Q: Let's go through a set of changes to a nanobody aimed at the damage-inducible protein DinB from Acidobacteriota. Here are the two starting sequences.
Target, DinB (possibly one domain of it): MSLTPNQAKVIADYTLTDYEHERAPTKRVISAVPAGQESYAPSAKCMKSLDLAWHLASSELFFLNGVCSGQFSSGESKRPDHIRNAQDVLAWYEENLPPAVARARQLSAEQLAQVIDFFGMMQLPGVVYLTLMVKHSAHHRGQLSAYLRPMGAKVPGIYGPSGDTQ
Binder, the starting nanobody: QVQLQESGGGLVQAGGSLRLSCAASGSIISTNINGWYRQAPGKEREFVATIIPYGIDFYADSVKGRFTISRDNAKNTVYLQMNSLKPEDTAVYYCAVAPPGKGPKTENYKYWGQGTQVTVSS

Predicted structure:
Amino acid sequence: MSLTPNQAKVIADYTLTDYEHERAPTKRVISAVPAGQESYAPSAKCMKSLDLAWHLASSELFFLNGVCSGQFSSGESKRPDHIRNAQDVLAWYEENLPPAVARARQLSAEQLAQVIDFFGMMQLPGVVYLTLMVKHSAHHRGQLSAYLRPMGAKVPGIYGPSGDTQ
Amino acid sequence: QVQLQESGGGLVQAGGSLRLSCAASGSIISTNINGWYRQAPGKEREFVATIIPYGIDFYADSVKGRFTISRDNAKNTVYLQMNSLKPEDTAVYYCAVAPPGKGPKTENYKYWGQGTQVTVSS
């Protein structure tokens, strides 16, 4: 796949604006993970709730940094020892994501159209990885939302009210 | 030095399932490319599945829909769930880890396990 710089810029402007509207629902779902439920998973084959919250949050920075630098050379961020609960994830998210989005908004149309290798498995224009970031976050946010009731928490509204917010 | 140890192989009837595990001695699973390869007698080692950062996975055409790669970062372990097994899946299965900047080619995998035998009888 290739894009002209003008096409890439239009997609990026839409995607980053759309992403800004996604951050609040993401924060609501992360903040809803109850204290004491950090190890919950619906089965032994599923990611634990705190690790899923970290995966969700850290993936956004990973995609933004890769697009801004023009390369994906780092692996997945292991959850740091000081990130012990949902509030720690949320604080990290609020500290780290706004500056990264600001850097992405400053990318030129040429940078956004630049094809970036993704671990030898995909070669896509930089802006397409921003669209993957949004899709990846929406998927895992939905996954984490499904954990909430079994953990004894209320499910917040995402794209409108939930059964718990009516 | 990183060490990889496979387990979960064995003898299984066609149509059956096995789950392979690959435990790493260091915290390298989440930060690297993780792959499963297999080698049947008299054949070259072939790609089976890979998982790259943030859970994007890829499969050989011969195993798509039947095999699932996954990992547990907290346990530093990669898995291969193998369903609907066929006699053609009989091979020694190897897990491998590569640095993230190189891609999933065999020559780029820096660490390999010793292998686990999977035998599928008809």
How does the starting design sit?

A: Residue numbers simply count along each chain. CDR2 does most of the work. Its Y54 reaches a pocket lined by the target's H55, S58, S59, F62, E76 and H136, with hydrogen bonds to S58, E76, S77 and H136. Beside it, T50, I52, P53, I56 and F58 lean on a greasy patch that includes the target's F118, F119, M121 and M122. In CDR3, P100 rests on S73, S74 and F119, and P104 on G120 and M121. Framework residue R71 forms a salt bridge with the target's E76. All of this is modelled: computation, not experiment, supplies the structures and decides whether a mutation strengthens, weakens or preserves binding. The template is the best design so far, and each round is compared with it.

Q: Round 1 is G103S, in CDR3. What does it do?

A: It is predicted to be tolerated, with no real change, so the template keeps G103. Glycine only grazes the target's F119 and G120, and serine does the same. P100 loses its contact with F119. Serine is nearly as small as glycine, which probably explains why so little changes.

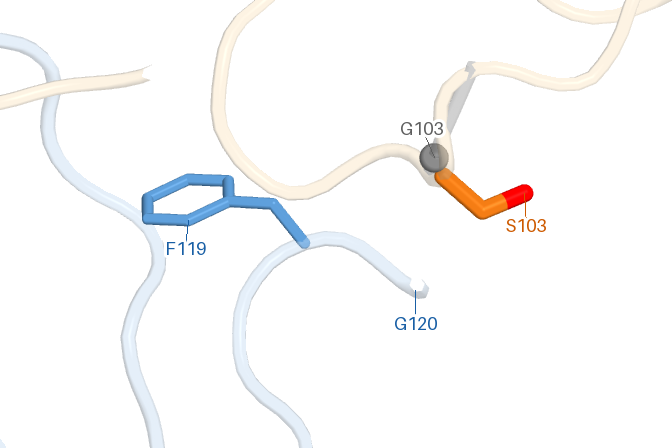
G103S beside the target's F119 and G120, with the old side chain in gray, the new one in orange and the target's residues in blue. In every panel, a dashed line is a polar contact in that particular model; a bond that most other predictions lack is treated as absent in the text.

Q: Round 2 is Y54T, in CDR2. How does threonine compare with tyrosine?

A: It is inferior by the score, and Y54 stays. Tyrosine fills the pocket and hydrogen-bonds there, whereas the threonine variant has no reliable modelled placement on the target. The likely reason is size: threonine is small and has no ring to set against F62 and the histidines.

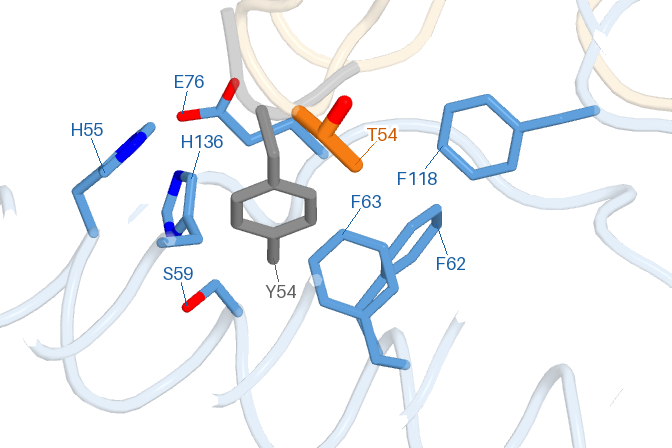
Y54T, laid onto the earlier design's pose, near the target's H55, S59, F62, F63, E76, F118 and H136.

Q: Round 3 is I52V, also in CDR2. Does trimming that side chain matter?

A: This mutation is predicted to be advantageous, and V52 enters the template. Isoleucine touches the target's F118, F119 and M121; valine keeps the two phenylalanines and gives up M121. Fewer contacts don't obviously explain a gain, though the slimmer side chain may simply fit better.

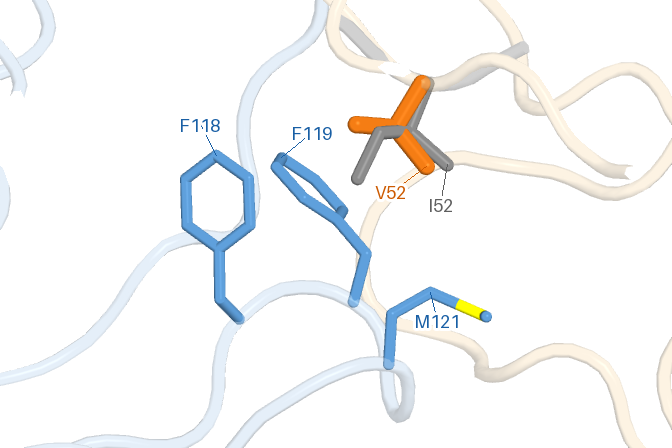
I52V against the target's F118, F119 and M121.

Q: Round 4 returns to the pocket with Y54R. What happens there?

A: By the score it is far inferior, so the template keeps Y54. Tyrosine's contacts with H55, S58, S59, F62, E76 and H136 have no dependable replacement, because the arginine variant isn't confidently docked. Arginine is long enough to reach, but its charged end is probably a poor stand-in for an aromatic ring.

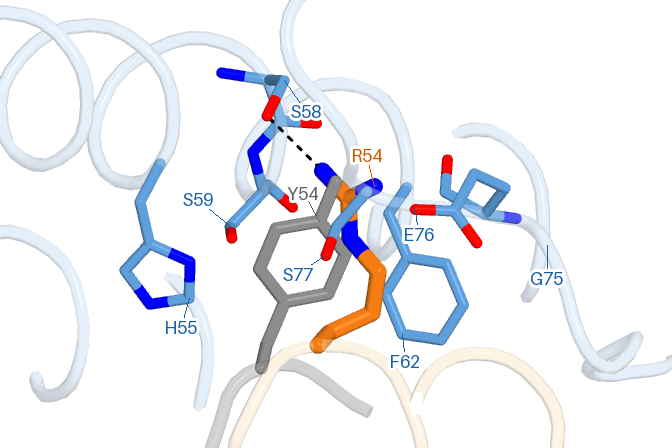
Y54R near the target's H55, S58, S59, F62, G75, E76 and S77.

Q: Round 5 pairs two CDR2 mutations, V52Y and F58K. And the result?

A: Together they are predicted to be highly damaging, and neither is kept. V52 lies on the target's F118 and F119, and F58 on M121 and M122; the double variant has no trustworthy pose. Bulk at 52 and charge at 58 both look ill-suited to this greasy patch, but the round can't say which does the harm.

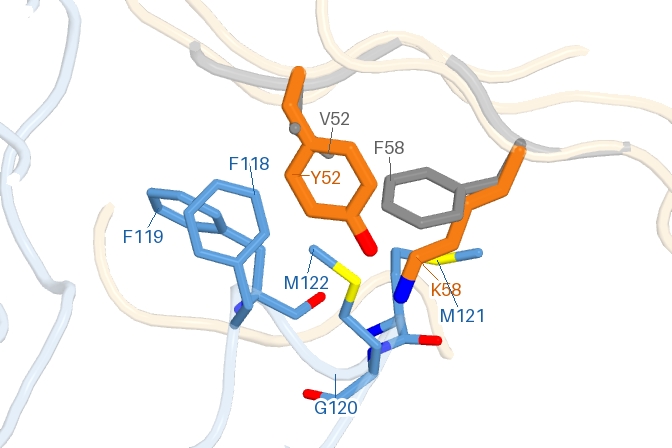
V52Y and F58K, laid onto the earlier design's pose, near the target's F118, F119, G120, M121 and M122.

Q: Round 6 changes four residues: V52R, Y54E and I56V in CDR2, and P100Y in CDR3. How does that fare?

A: Far worse than the template, which is unchanged. V52, I56 and P100 all touch target phenylalanines, F118 or F119, and Y54 fills its pocket; the variant's position on the target is left uncertain. Two new charges in largely greasy surroundings are a plausible cause, but the four effects can't be separated.

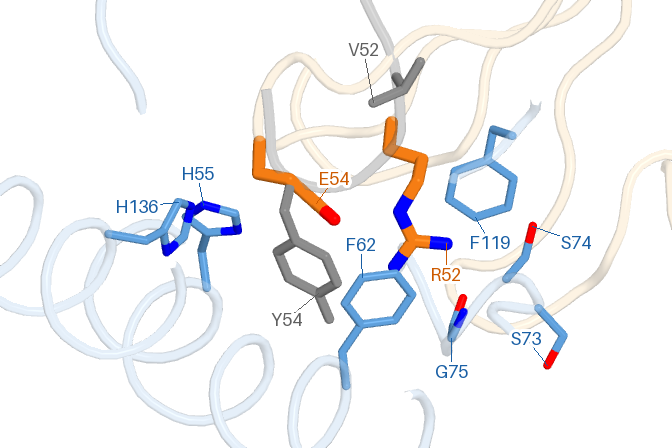
Y54E and V52R near the target's H55, F62, S73, S74, G75, F119 and H136.

Q: Round 7 makes two CDR3 mutations, G103S and P104S. What do two serines do?

A: The pair is superior by the score and joins the template. S103 has no steady contact. P104 leaned on the target's G120 and M121, while S104 only skims F119 and G120. Elsewhere, P53 gains F62. G103S alone is neutral in the starting design, which points towards P104S without proving it, and the contacts give no clear reason for the gain.

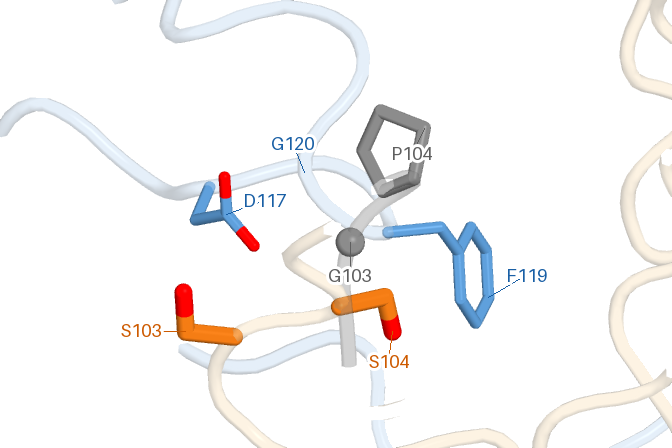
G103S and P104S near the target's D117, F119 and G120, with the old binder laid onto the new pose.

Q: Round 8 is K102T, in CDR3. Is the lysine needed?

A: In this template, apparently so: the mutation is predicted to be severely damaging, and K102 stays. Yet lysine only brushes the target's Q71, S73 and D117, while threonine's backbone is modelled hydrogen-bonding with S74. On contacts alone it ought to look no worse, so they don't explain the drop.

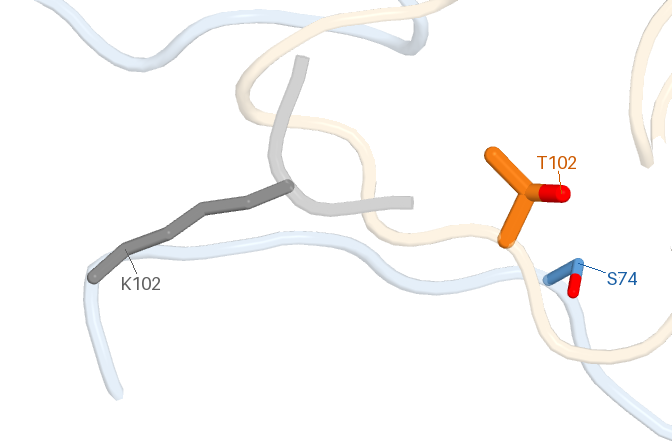
K102T near the target's S74, with the old binder laid onto the new pose.

Q: Round 9 combines Y54R in CDR2 with P100T, K102S and S103T in CDR3. What comes of it?

A: The combination is far inferior, and none of it is carried forward. Y54 holds the pocket, P100 and K102 make light contacts, and S103 makes none that last; the variant isn't placed with any confidence. Y54R is also strongly unfavorable alone in round 4, so it may well contribute, but the other three remain untested singly here.

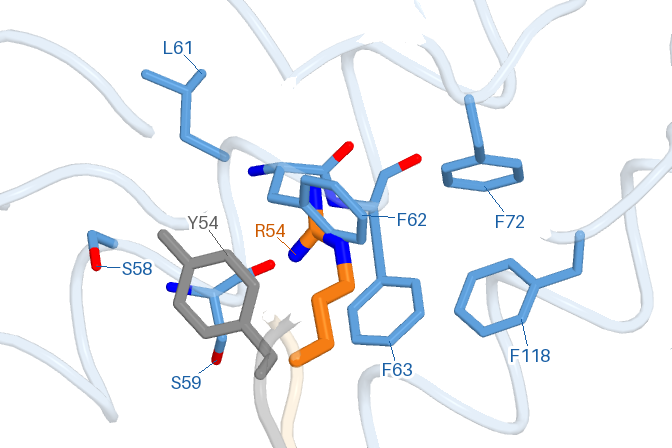
Y54R, laid onto the earlier design's pose, near the target's S58, S59, L61, F62, F63, F72 and F118.

Q: Round 10 has T31G in CDR1, I56F in CDR2, and P99V and K102T in CDR3. How does this set do?

A: As a set it is predicted to be advantageous, and all four enter the template. F56 keeps I56's contacts with the target's F63 and F118 and adds L132 and H136. G31 forms a backbone hydrogen bond with E76, T102 just grazes S73, and V99 touches nothing steadily. P53 loses F62. The larger aromatic ring at 56 may help, but credit can't be assigned, and K102T scores very differently here than it does alone in round 8.

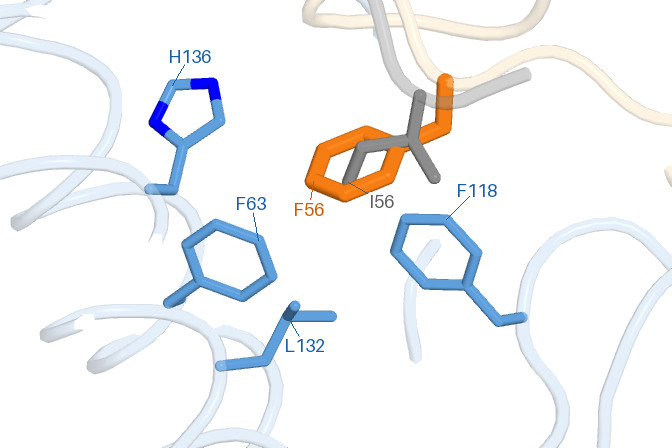
I56F near the target's F63, F118, L132 and H136.

Q: Round 11 is G101S, in CDR3. Is there room for a serine?

A: It is predicted to be strongly damaging, so G101 remains. Glycine's backbone hydrogen-bonds with that of the target's S73, and the serine variant has no secure pose. Serine's backbone could in principle make the same bond, so the contacts don't account for the loss.

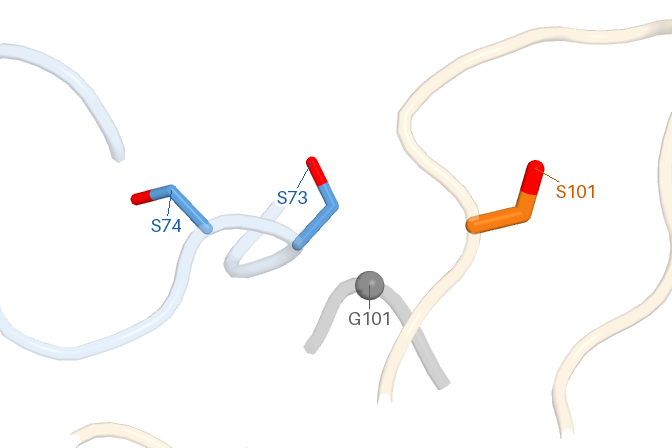
G101S, laid onto the earlier design's pose, near the target's S73 and S74.

Q: Round 12 is G31T in CDR1 with F56G in CDR2. What do they do together?

A: They rank far below the template, which keeps G31 and F56. At stake are G31's backbone bond with E76 and F56's contacts with F63, F118, L132 and H136; the model finds no convincing pose for the variant. Removing a whole aromatic side chain is the likelier culprit, since T31 is present in earlier templates, but the pair isn't separated.

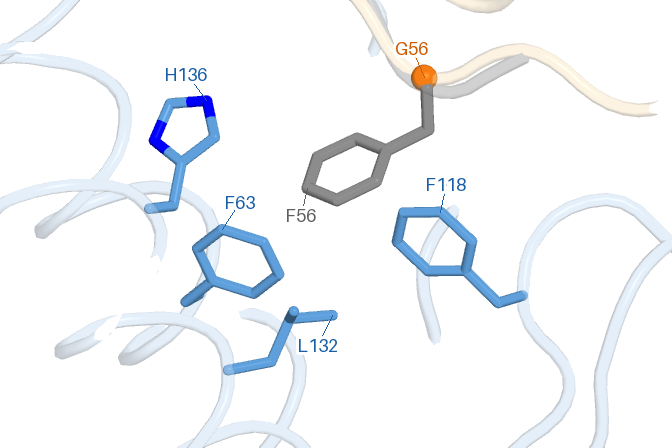
F56G, laid onto the earlier design's pose, near the target's F63, F118, L132 and H136.

Q: Round 13 is P53S, in CDR2. Can serine replace this proline?

A: Not according to the prediction, which is heavily unfavorable; P53 stays. Proline sits against the target's G75, E76 and F119, and with serine the docking becomes unreliable. Serine is smaller and more polar, so it probably offers F119 less.

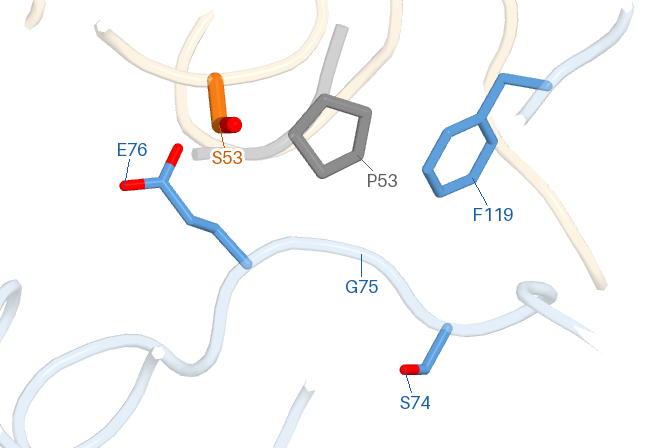
P53S, laid onto the earlier design's pose, near the target's S74, G75, E76 and F119.

Q: Round 14 is P100K, in CDR3. What does lysine bring?

A: It is superior by the score, and K100 joins the template. Proline rests on the target's S74 and G75; lysine instead makes a hydrogen bond to S74 through its backbone. Nearby, G31's bond shifts from E76 to G75, P53 trades G75 for S74, and Y54 gains S77 but loses its backbone bond to E76. Proline's ring restricts the backbone, so replacing it may ease the new bond.

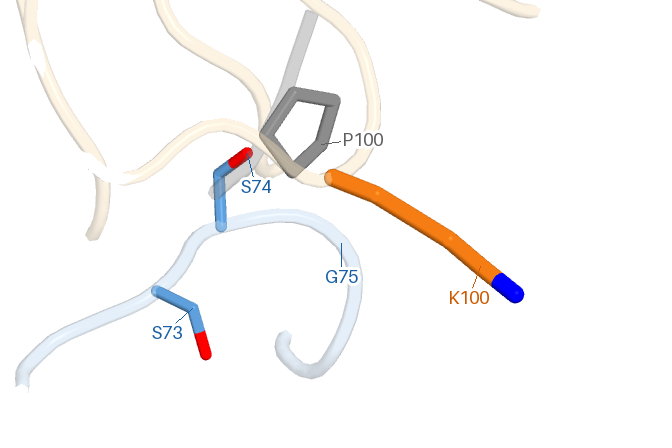
P100K near the target's S73, S74 and G75.

Q: Round 15 joins S30Q in CDR1 to T50P in CDR2. How does the pair score?

A: Far worse, and the template is unchanged. S30 has no steady contact, whereas T50 touches the target's M121; the variant has no believable placement. Proline's rigidity may disturb CDR2, though S30Q can't be cleared of blame.

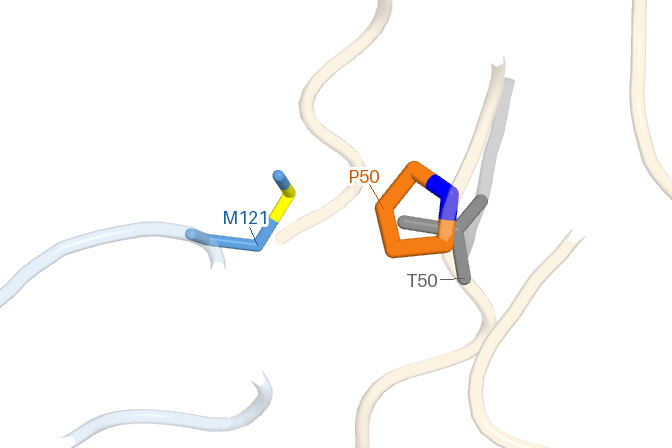
T50P near the target's M121.

Q: Round 16 tries G101S again, now beside K100. Is the answer the same?

A: No, here it is predicted to be tolerated, scoring level with the template, which keeps G101. Both residues make the same backbone hydrogen bonds with the target's S74, and only Y54's contact with S77 disappears. Because those bonds come from the backbone, serine can plausibly keep them; round 11 shows that the surrounding sequence matters too.

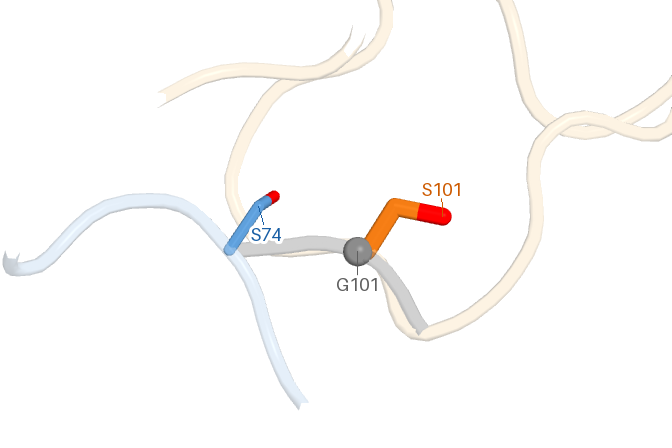
G101S near the target's S74.

Q: Which design is best overall?

A: The round 14 design, which is predicted to be far superior to the start. It carries T31G, I52V, I56F, P99V, P100K, K102T, G103S and P104S, and its modelled interface is confident.
Best design: QVQLQESGGGLVQAGGSLRLSCAASGSIISGNINGWYRQAPGKEREFVATIVPYGFDFYADSVKGRFTISRDNAKNTVYLQMNSLKPEDTAVYYCAVAVKGTSSKTENYKYWGQGTQVTVSS

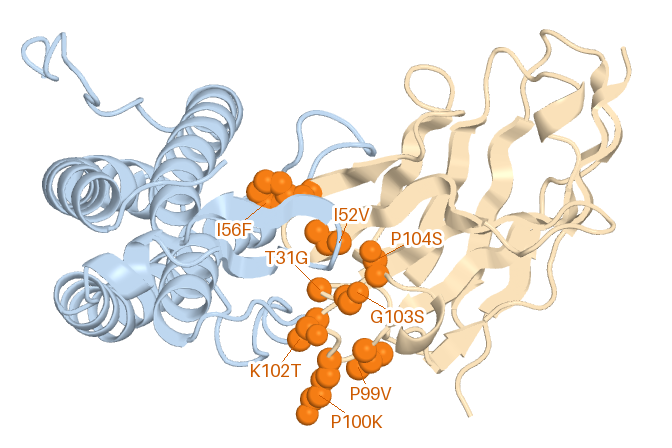
The whole final complex, with the target in pale blue, the binder in pale orange and the side chains that differ from the start as orange spheres.

Q: So what does this target want from a binder?

A: The predictions favor a CDR2 that is aromatic and greasy. Position 54 carries the pocket and wants tyrosine: threonine and arginine each score worse alone. Position 52 favors slim valine over isoleucine, and larger tyrosine or arginine appear only in failing combinations. Proline suits 53, where serine is heavily penalized. Phenylalanine looks good at 56 and 58, against the target's F63, F118, M121 and M122, though the evidence comes from grouped mutations. The same doubt covers keeping threonine at 50. In CDR3, lysine beats proline at 100, and the backbone at 100 and 101 meets the target's S74; a serine at 101 depends on its neighbors, as does threonine at 102. Serines at 103 and 104 help as a pair, and in the final model S104 hydrogen-bonds with F119. Above all, the predictions advise against losing the ring at 54, and they give reason for caution about placing charge or bulk against the greasy patch.